Scientist: The site has a lone phenylalanine, set on a helix near a pair of leucines. It belongs to a bacterial allose-6-phosphate isomerase, or ribose-5-phosphate isomerase B, and the binder is a 71-residue miniprotein.

Target: MNISKVYIASDHAGYEAKMQTKNILESMGLSVVDLGTNSASSSVDYPDFATLVASSIKSSDEFGVLICGSGIGISIAANRFSHIRCALSHNATVARLSREHNDANVLCFGARVVGSDVIKDMVEVFFATEFIGGRHQRRVEKLGACQCF

Starting binder: QSELEEDDDNYDELYDRLKKASEKSGNQTIKDLMEVAKNFKKDGQEKEFIIIAKELRRLVIEDRAKAAAAQ

Structure prediction before any mutation:
């Protein structure tokens, strides 16, 4: 698995989980770009940070992590971008399958939903798991083929 | 500083101030975010640039406050 960059971002509710995630990714030897937010106390709008990560990912070897309180809103925002396959995950099984079957390029979760051990397991498996291809390739291509006018 | 909190409508001036502040800073996070901001501006991605510039402004203000407190 070739990973040239991991872009991470969160709103204020996800700030501490983002910092834990950054540490985990760096301990795996990955190059991490932290796009904010930079504080747990200053209220910010999670769609802005989804936009930053989505707009930064420009090749198949670039990945992201997005975190908010529940993970739901930031995952919805990220999936508005047709090149983004953002997997809202709550455990390592979902994170692994999102890679194997869906070629997910952004891991997403809720800081109020998952604890620190679950975060570690999800992050480690997501960034260690390859897309298996085969029958899943055509389905992934359909995810990216939106009807834009 | 208060010059970094001025008129949001003049993002070219904000960019120039942030660029100068990043060159003077020893904080690698500020330098890394400045490179992201440069790329968004260069690519004409104004919405993304405005978002990252606001985050970078907060970091620079915070970094300056730490430096002043250390004197």
């Amino acid at each position: 698995m070739n990973i040239s960059k991991v872009y991470i971002a969160s709103d204020h509710a996800g700030y501490e989980a983002k910092m834990q995630t950054k540490n985990i990714l760096e301990s795996m030897g990955l190059s991490v770009v932290d796009l904010g937010t930079n504080s747990a106390s200053s209220s910010v709008d999670y769609p802005d940070f989804a936009t930053l990560v989505a707009s930064s990912i420009k090749s198949s070897d670039e990945f992201g992590v997005l975190i908010c309180g529940s993970g739901i809103g930031i995952s919805i925002a990220a999936n508005r971008f047709s090149h983004i396959r953002c997997a809202l995950s709550h455990n390592a099984t979902v994170a692994r399958l999102s890679r194997e079957h869906n070629d997910a390029n952004v891991l997403c979760f809720g800081a109020r939903v998952v604890g620190s051990d679950v975060i570690k397991d999800m992050v480690e498996v997501f960034f260690a798991t390859e897309f298996i291809g085969g029958r899943h390739q055509r389905r992934v291509e359909k995810l990216g083929a939106c009807q834009c006018f | 500083q208060s010059e970094l909190e001025e008129d949001d409508d003049n993002y070219d001036e904000l960019y120039d101030r942030l660029k100068k502040a990043s060159e003077k800073s020893g904080n690698q996070t500020i330098k890394d975010l400045m490179e992201v901001a440069k790329n968004f501006k260069k690519d004409g991605q104004e919405k993304e640039f405005i978002i990252i510039a606001k985050e970078l402004r907060r970091l620079v203000i915070e970094d300056r406050a730490k430096a002043a407190a250390a004197q």

Colleague: The structures and binding changes here all come from computational prediction, not measurement. Binder helices 2 and 3 face that phenylalanine, F49, and the target's L35 and L52. Each mutant is compared with the parent sequence, the best binder so far.

Scientist: Binder I51 packs against target D48, T51 and L52, while E55 hydrogen-bonds to target T37 and N38 and rests on F49. Do I51N and E55F impair binding?

Colleague: Yes, predicted binding is badly impaired, and no reliable pose emerges. Asparagine may be too polar for that packing, and phenylalanine cannot make glutamate's hydrogen bonds, but their effects are inseparable.

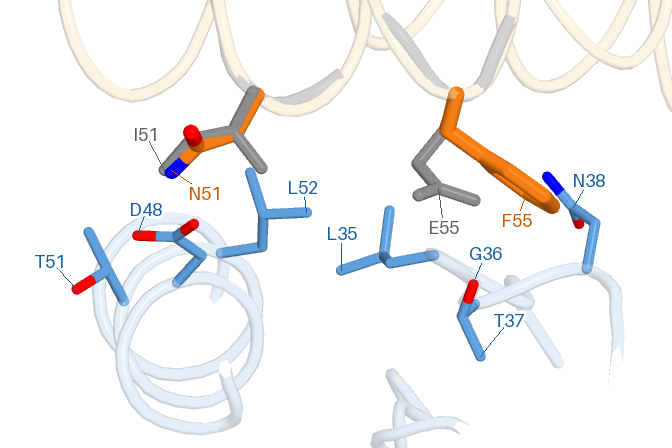
E55F and I51N overlaid on the parent's pose near target N38 and L52, with old side chains gray, new ones orange and target residues blue. Here and below, any dashes link polar atoms that lie close in one sampled model; the text follows the consensus of the predictions, so the two can differ.

Scientist: Binder D7 has no steady contact, and L59 lies against target N38. Is the effect of D7E with L59M positive, negative or null?

Colleague: Null, as predicted. Methionine, similarly nonpolar, keeps that packing. Binder E62 gains a hydrogen bond to N38 as E55 loses one, and I52 slips off target L52.

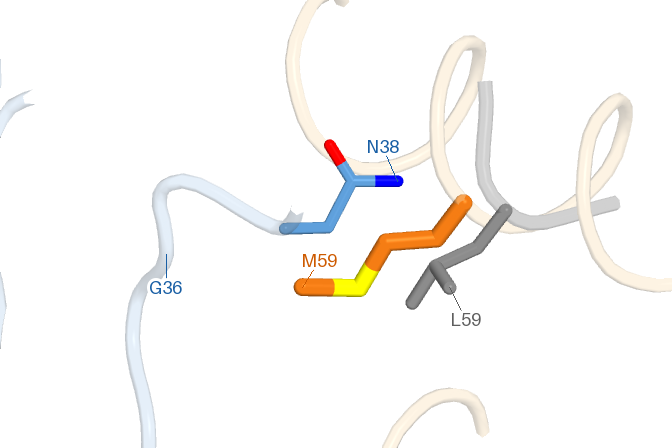
L59M beside target G36 and N38.

Scientist: Will D7E with E55N, changing the residue on target T37, N38 and F49, let the binder engage more strongly?

Colleague: No, less strongly in the prediction. Asparagine still meets F49 but loses the T37 and N38 contacts, perhaps for lack of reach. E7 touches nothing, so E55N is the likelier cause.

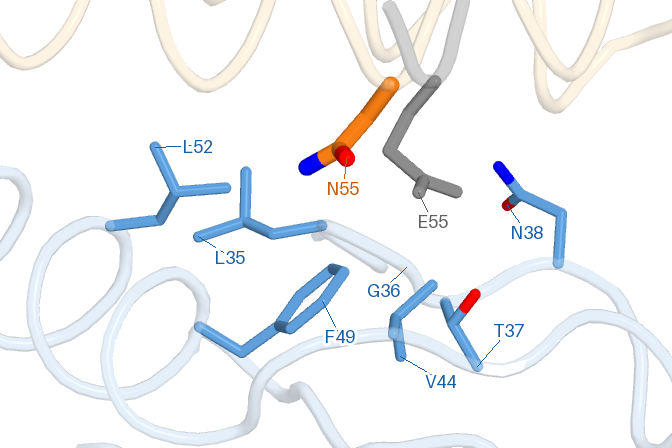
E55N near target T37, N38 and F49.

Scientist: Binder T29 has no steady contact, while E48 packs against target T51 and S55 and hydrogen-bonds to the serine. Do T29D and E48A favour binding or disfavour it?

Colleague: They are predicted to favour it, and both carry forward. D29 grazes target K22, and A48 brushes target L52 and S55. Binder F40 gains target S56 and Q45 bonds to the S55 backbone, though E55 leaves T37. A smaller residue at 48 may let its neighbours settle, or the acid near K22 may help.

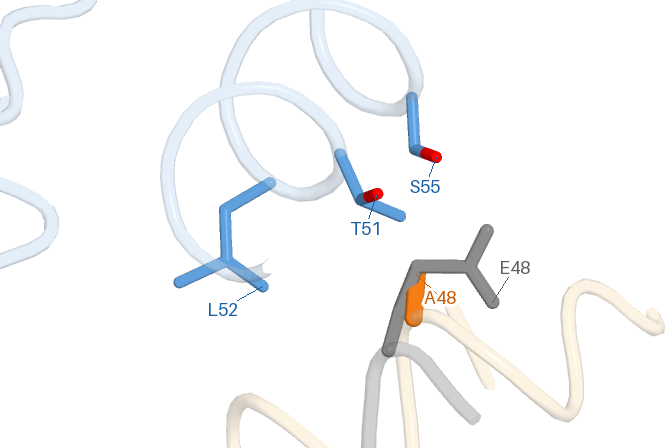
E48A near target T51, L52 and S55.

Scientist: Binder L33 started out against target L35, and I52 now only skims target L35 and L52. Would a mutant with L33V and I52L beat the parent sequence?

Colleague: Most likely, yes, by the prediction, so it becomes the parent. The new leucine packs against both target leucines, perhaps because branching farther from the backbone suits that surface. Binder V33 just grazes target D34, and binder D32 gains target V33. Neither mutation gets sole credit.

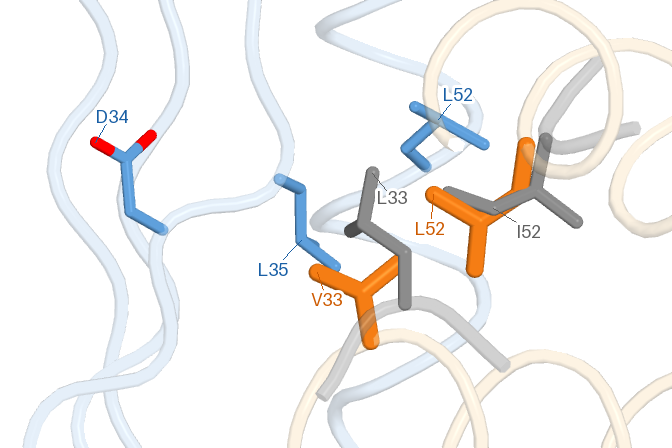
I52L and L33V by target D34, L35 and L52.

Scientist: Take D32L, V33R, F40Q and E62N. Binder D32 and V33 have those contacts, F40 covers target S55 and S56, and E62 is free. Is this a stronger binder?

Colleague: No, it is predicted to be far weaker. Binder R33 forms a salt bridge to target D34 and reaches L35 and N38, Q40 hydrogen-bonds to both serines, and L32 skims target V32 and V33. But binder Q45 loses its hydrogen bonds, and binder L52 leaves target L35. New polar contacts apparently cannot make up for the disturbed interface.

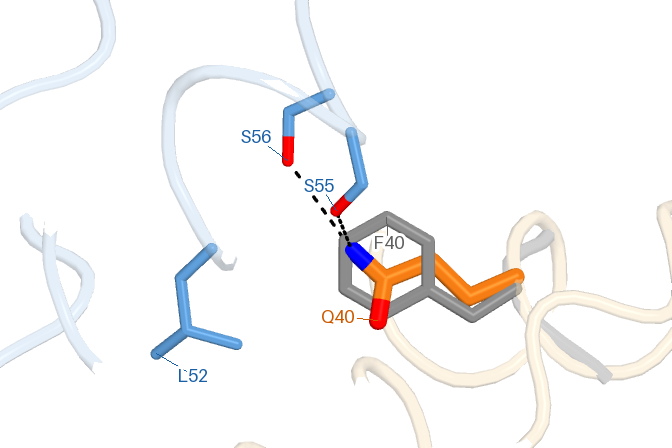
F40Q beside target L52, S55 and S56.

Scientist: Binder Q28 and E62 are free, V33 grazes target D34, and E55 bonds to target N38 and rests on F49. Do Q28K, V33A, E55V and E62A impair binding?

Colleague: No, they improve predicted binding, and all carry forward. K28 hydrogen-bonds to the backbone of target V32, while A33 and A62 make no steady contact. V55 gives up N38 but keeps F49. Asparagine also kept F49 yet fell short, so a small nonpolar group may suit the ring better, though the other mutations could explain the gain.

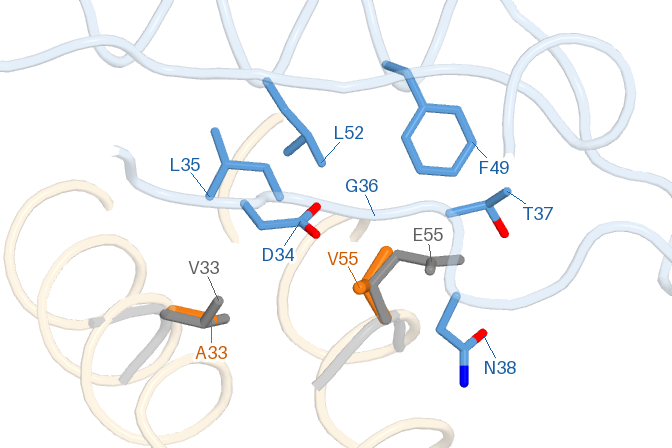
E55V and V33A near target D34, N38 and F49.

Scientist: Binder Y15 and E23 have no steady target contact. What is the effect of Y15F with E23K on affinity?

Colleague: The computed effect is null. Both replacements stay clear of the target, which probably explains it.

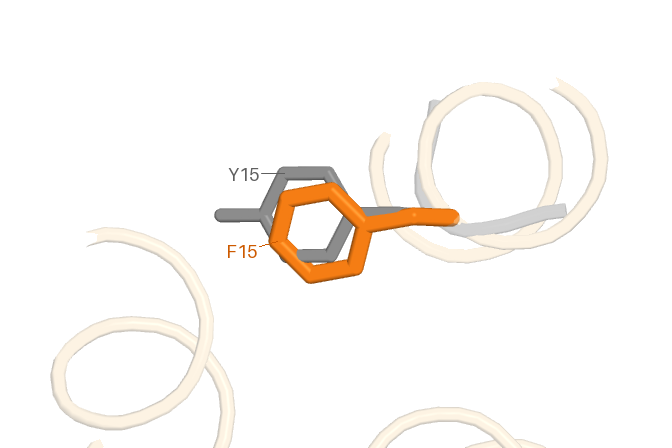
Y15F, with no target residue close enough to draw.

Scientist: Will E23K, at that free position, and L59M, against target N38, make the binder engage more strongly?

Colleague: No, about as strongly, the model suggests. Methionine brushes the target loop from D34 to N38, and the backbone of binder R58 bonds to N38, perhaps offsetting the looser packing.

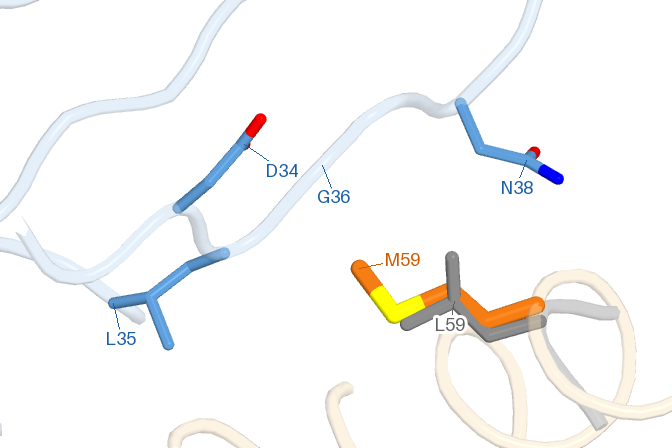
L59M along target D34, L35, G36 and N38.

Scientist: Binder R17 is free, and Q45 hydrogen-bonds to target K58 and the S55 backbone. Do R17K and Q45E favour binding?

Colleague: They seem neither to favour nor disfavour it in the prediction. E45 replaces those bonds with a salt bridge to K58, plausibly an even trade.

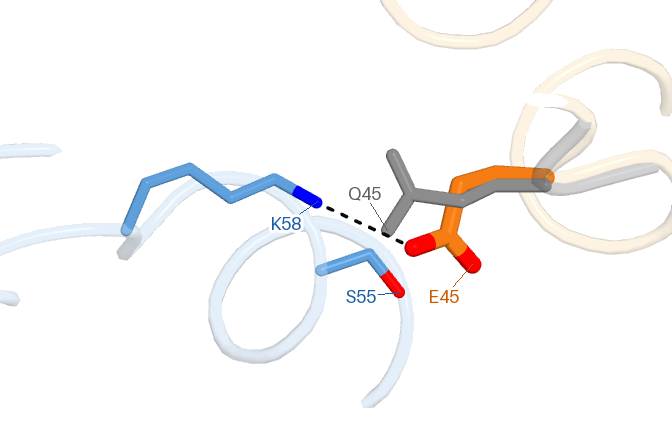
Q45E beside target S55 and K58.

Scientist: Would E6N, at a free loop position, with L59M, against target N38, beat the parent sequence?

Colleague: Probably not; they are predicted to be even. M59 packs against N38. Binder K28 loses its bond to target V32, which suggests that bond is dispensable.

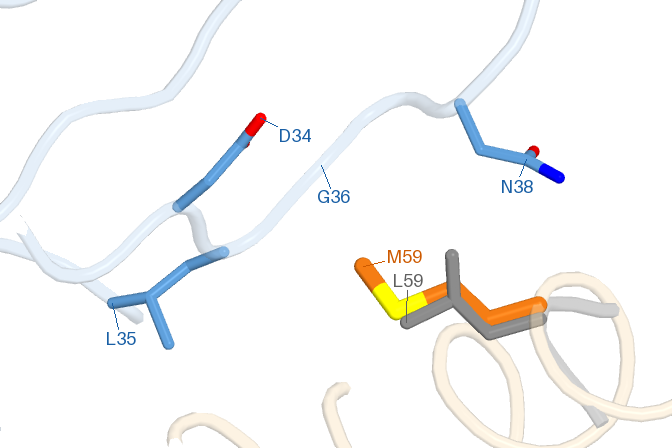
L59M near target L35, G36 and N38.

Scientist: Binder I51 sits on target D48, T51 and L52, and L59 on N38. Is the mutant with I51P and L59F stronger?

Colleague: No, weaker, as modelled. Proline loses T51, and binder L52 comes off both target leucines, although F59 keeps N38 and adds D34. Proline may distort helix 3, but the bulkier phenylalanine could contribute.

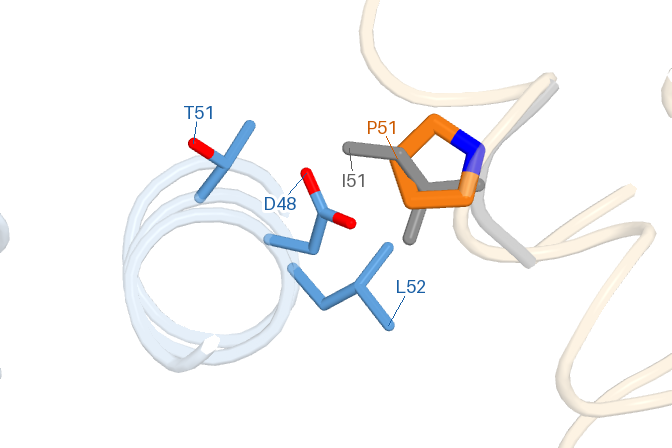
I51P by target D48, T51 and L52.

Scientist: Binder K28 bonds to target V32, D43 pairs with target K58, L52 meets both target leucines, and R58 bonds to target N38. Do K28L, D43W, L52V and R58E impair binding?

Colleague: Yes, severely in the prediction, which finds no dependable pose. Valine may be too short for the leucines, and tryptophan cannot form the salt bridge, but no single culprit is established.

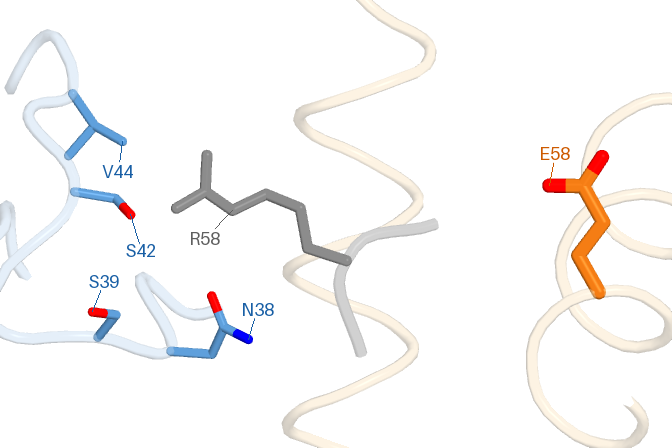
R58E overlaid on the parent's pose near target N38, S39 and S42.

Scientist: Binder F40 covers target S55 and S56, and Q45 bonds to target S55 and K58. Is the effect of F40H with Q45L positive, negative or null?

Colleague: Strongly negative, by computation, with no trustworthy pose. Histidine is smaller and more polar than phenylalanine, and leucine's side chain cannot hydrogen-bond, so both grips on this edge may fail together.

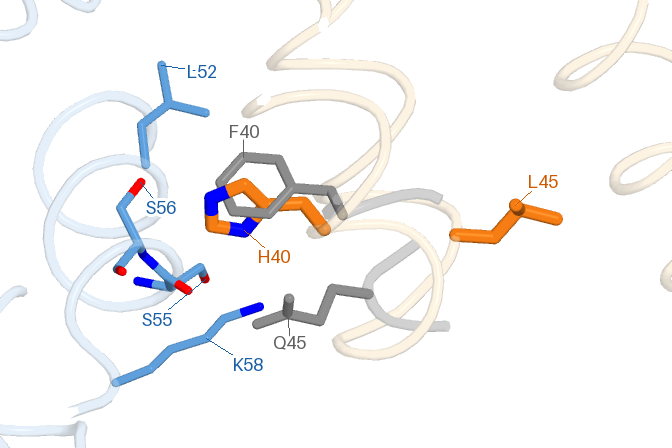
F40H and Q45L overlaid on the parent's pose near target S55, S56 and K58.

Scientist: Binder V36 rests on target L35, and F40 on the serines. Will V36L and F40L let the binder engage more strongly?

Colleague: No, it is expected to engage less strongly. L36 keeps L35 and reaches S56, while L40 holds only S55. Binder Q45 loses its S55 bond, and binder L52 leaves target L35. Shifting bulk from 40 to 36 may unsettle the packing.

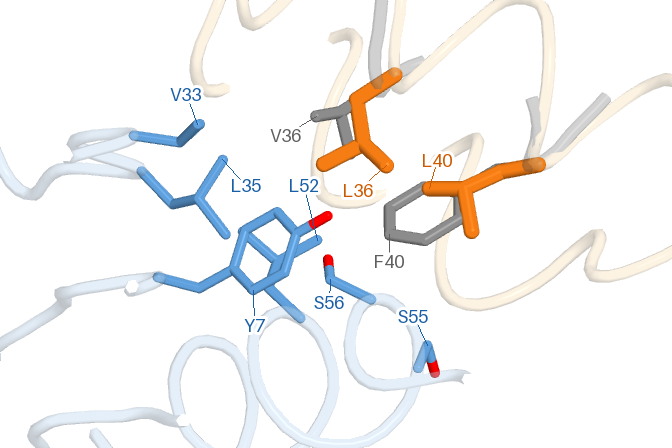
V36L and F40L near target L35, S55 and S56.

Scientist: Binder N39 grazes target K58, D43 pairs with it, Q45 bonds to it and to S55, and L59 meets target N38. Do N39G, D43N, Q45E and L59M favour binding or disfavour it?

Colleague: Neither, it seems from the prediction. G39 loses contact and N43 only skims K58, but E45 takes over the salt bridge, so an acid at either position may suffice. M59 stays on N38, binder R58 adds a backbone bond there, and K28 releases target V32.

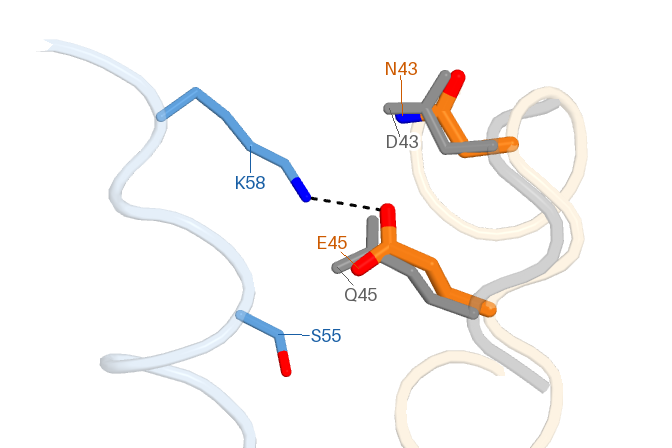
Q45E and D43N beside target S55 and K58.

Scientist: Binder D29 now pairs with target K22, close to the like-charged D34. F40 covers the serines, Q45 bonds to target S55 and K58, and L52 meets the leucines. Would D29H, F40P, Q45S and L52Y together beat the parent sequence?

Colleague: Probably not; the mutant is predicted to fall far short, without a credible pose. Proline may break helix 2, tyrosine may crowd the leucines, and histidine and serine may forfeit the polar contacts.

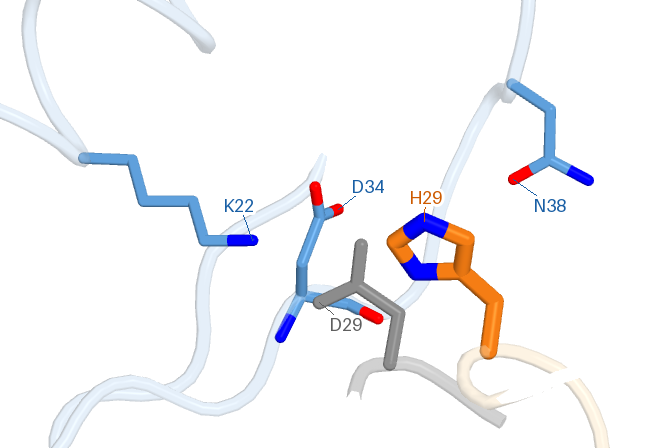
D29H overlaid on the parent's pose near target K22, D34 and N38.

Scientist: Which sequence comes out best overall?

Colleague: The one carrying Q28K, T29D, L33A, E48A, I52L, E55V and E62A. It is predicted to bind far better than the start, with a confidently modelled interface.

Final binder: QSELEEDDDNYDELYDRLKKASEKSGNKDIKDAMEVAKNFKKDGQEKAFIILAKVLRRLVIADRAKAAAAQ

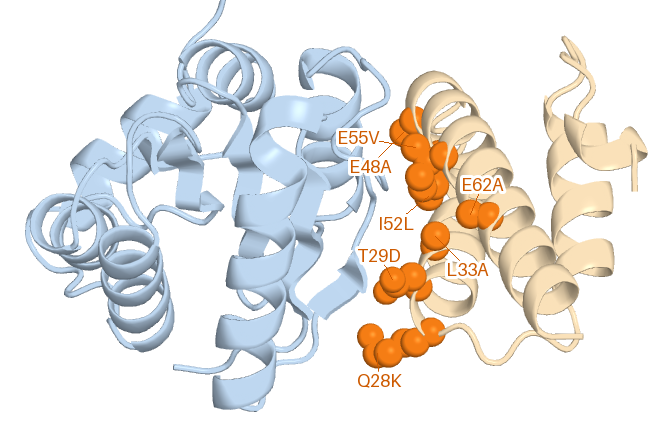
The final complex, with the target pale blue, the binder pale orange and side chains that differ from the start as orange spheres.

Scientist: What does this target want from a binder?

Colleague: The predictions favour a nonpolar core: binder V36 and L52 against target L35, I51 and L52 against target L52, V55 on target F49, and F40 over the serines. Small residues fit at binder 33 and 48, and leucine or methionine at 59. Around the rim they favour an acid at 43 or 45 for target K58, a polar side chain at 45, and an acid at 29 near target K22, with K28 and R58 offering hydrogen bonds.

They argue against proline in the contact helices, replacing F40 or I51, and a much larger or smaller residue at 52. Those mutations always come with others, so these preferences remain inferences.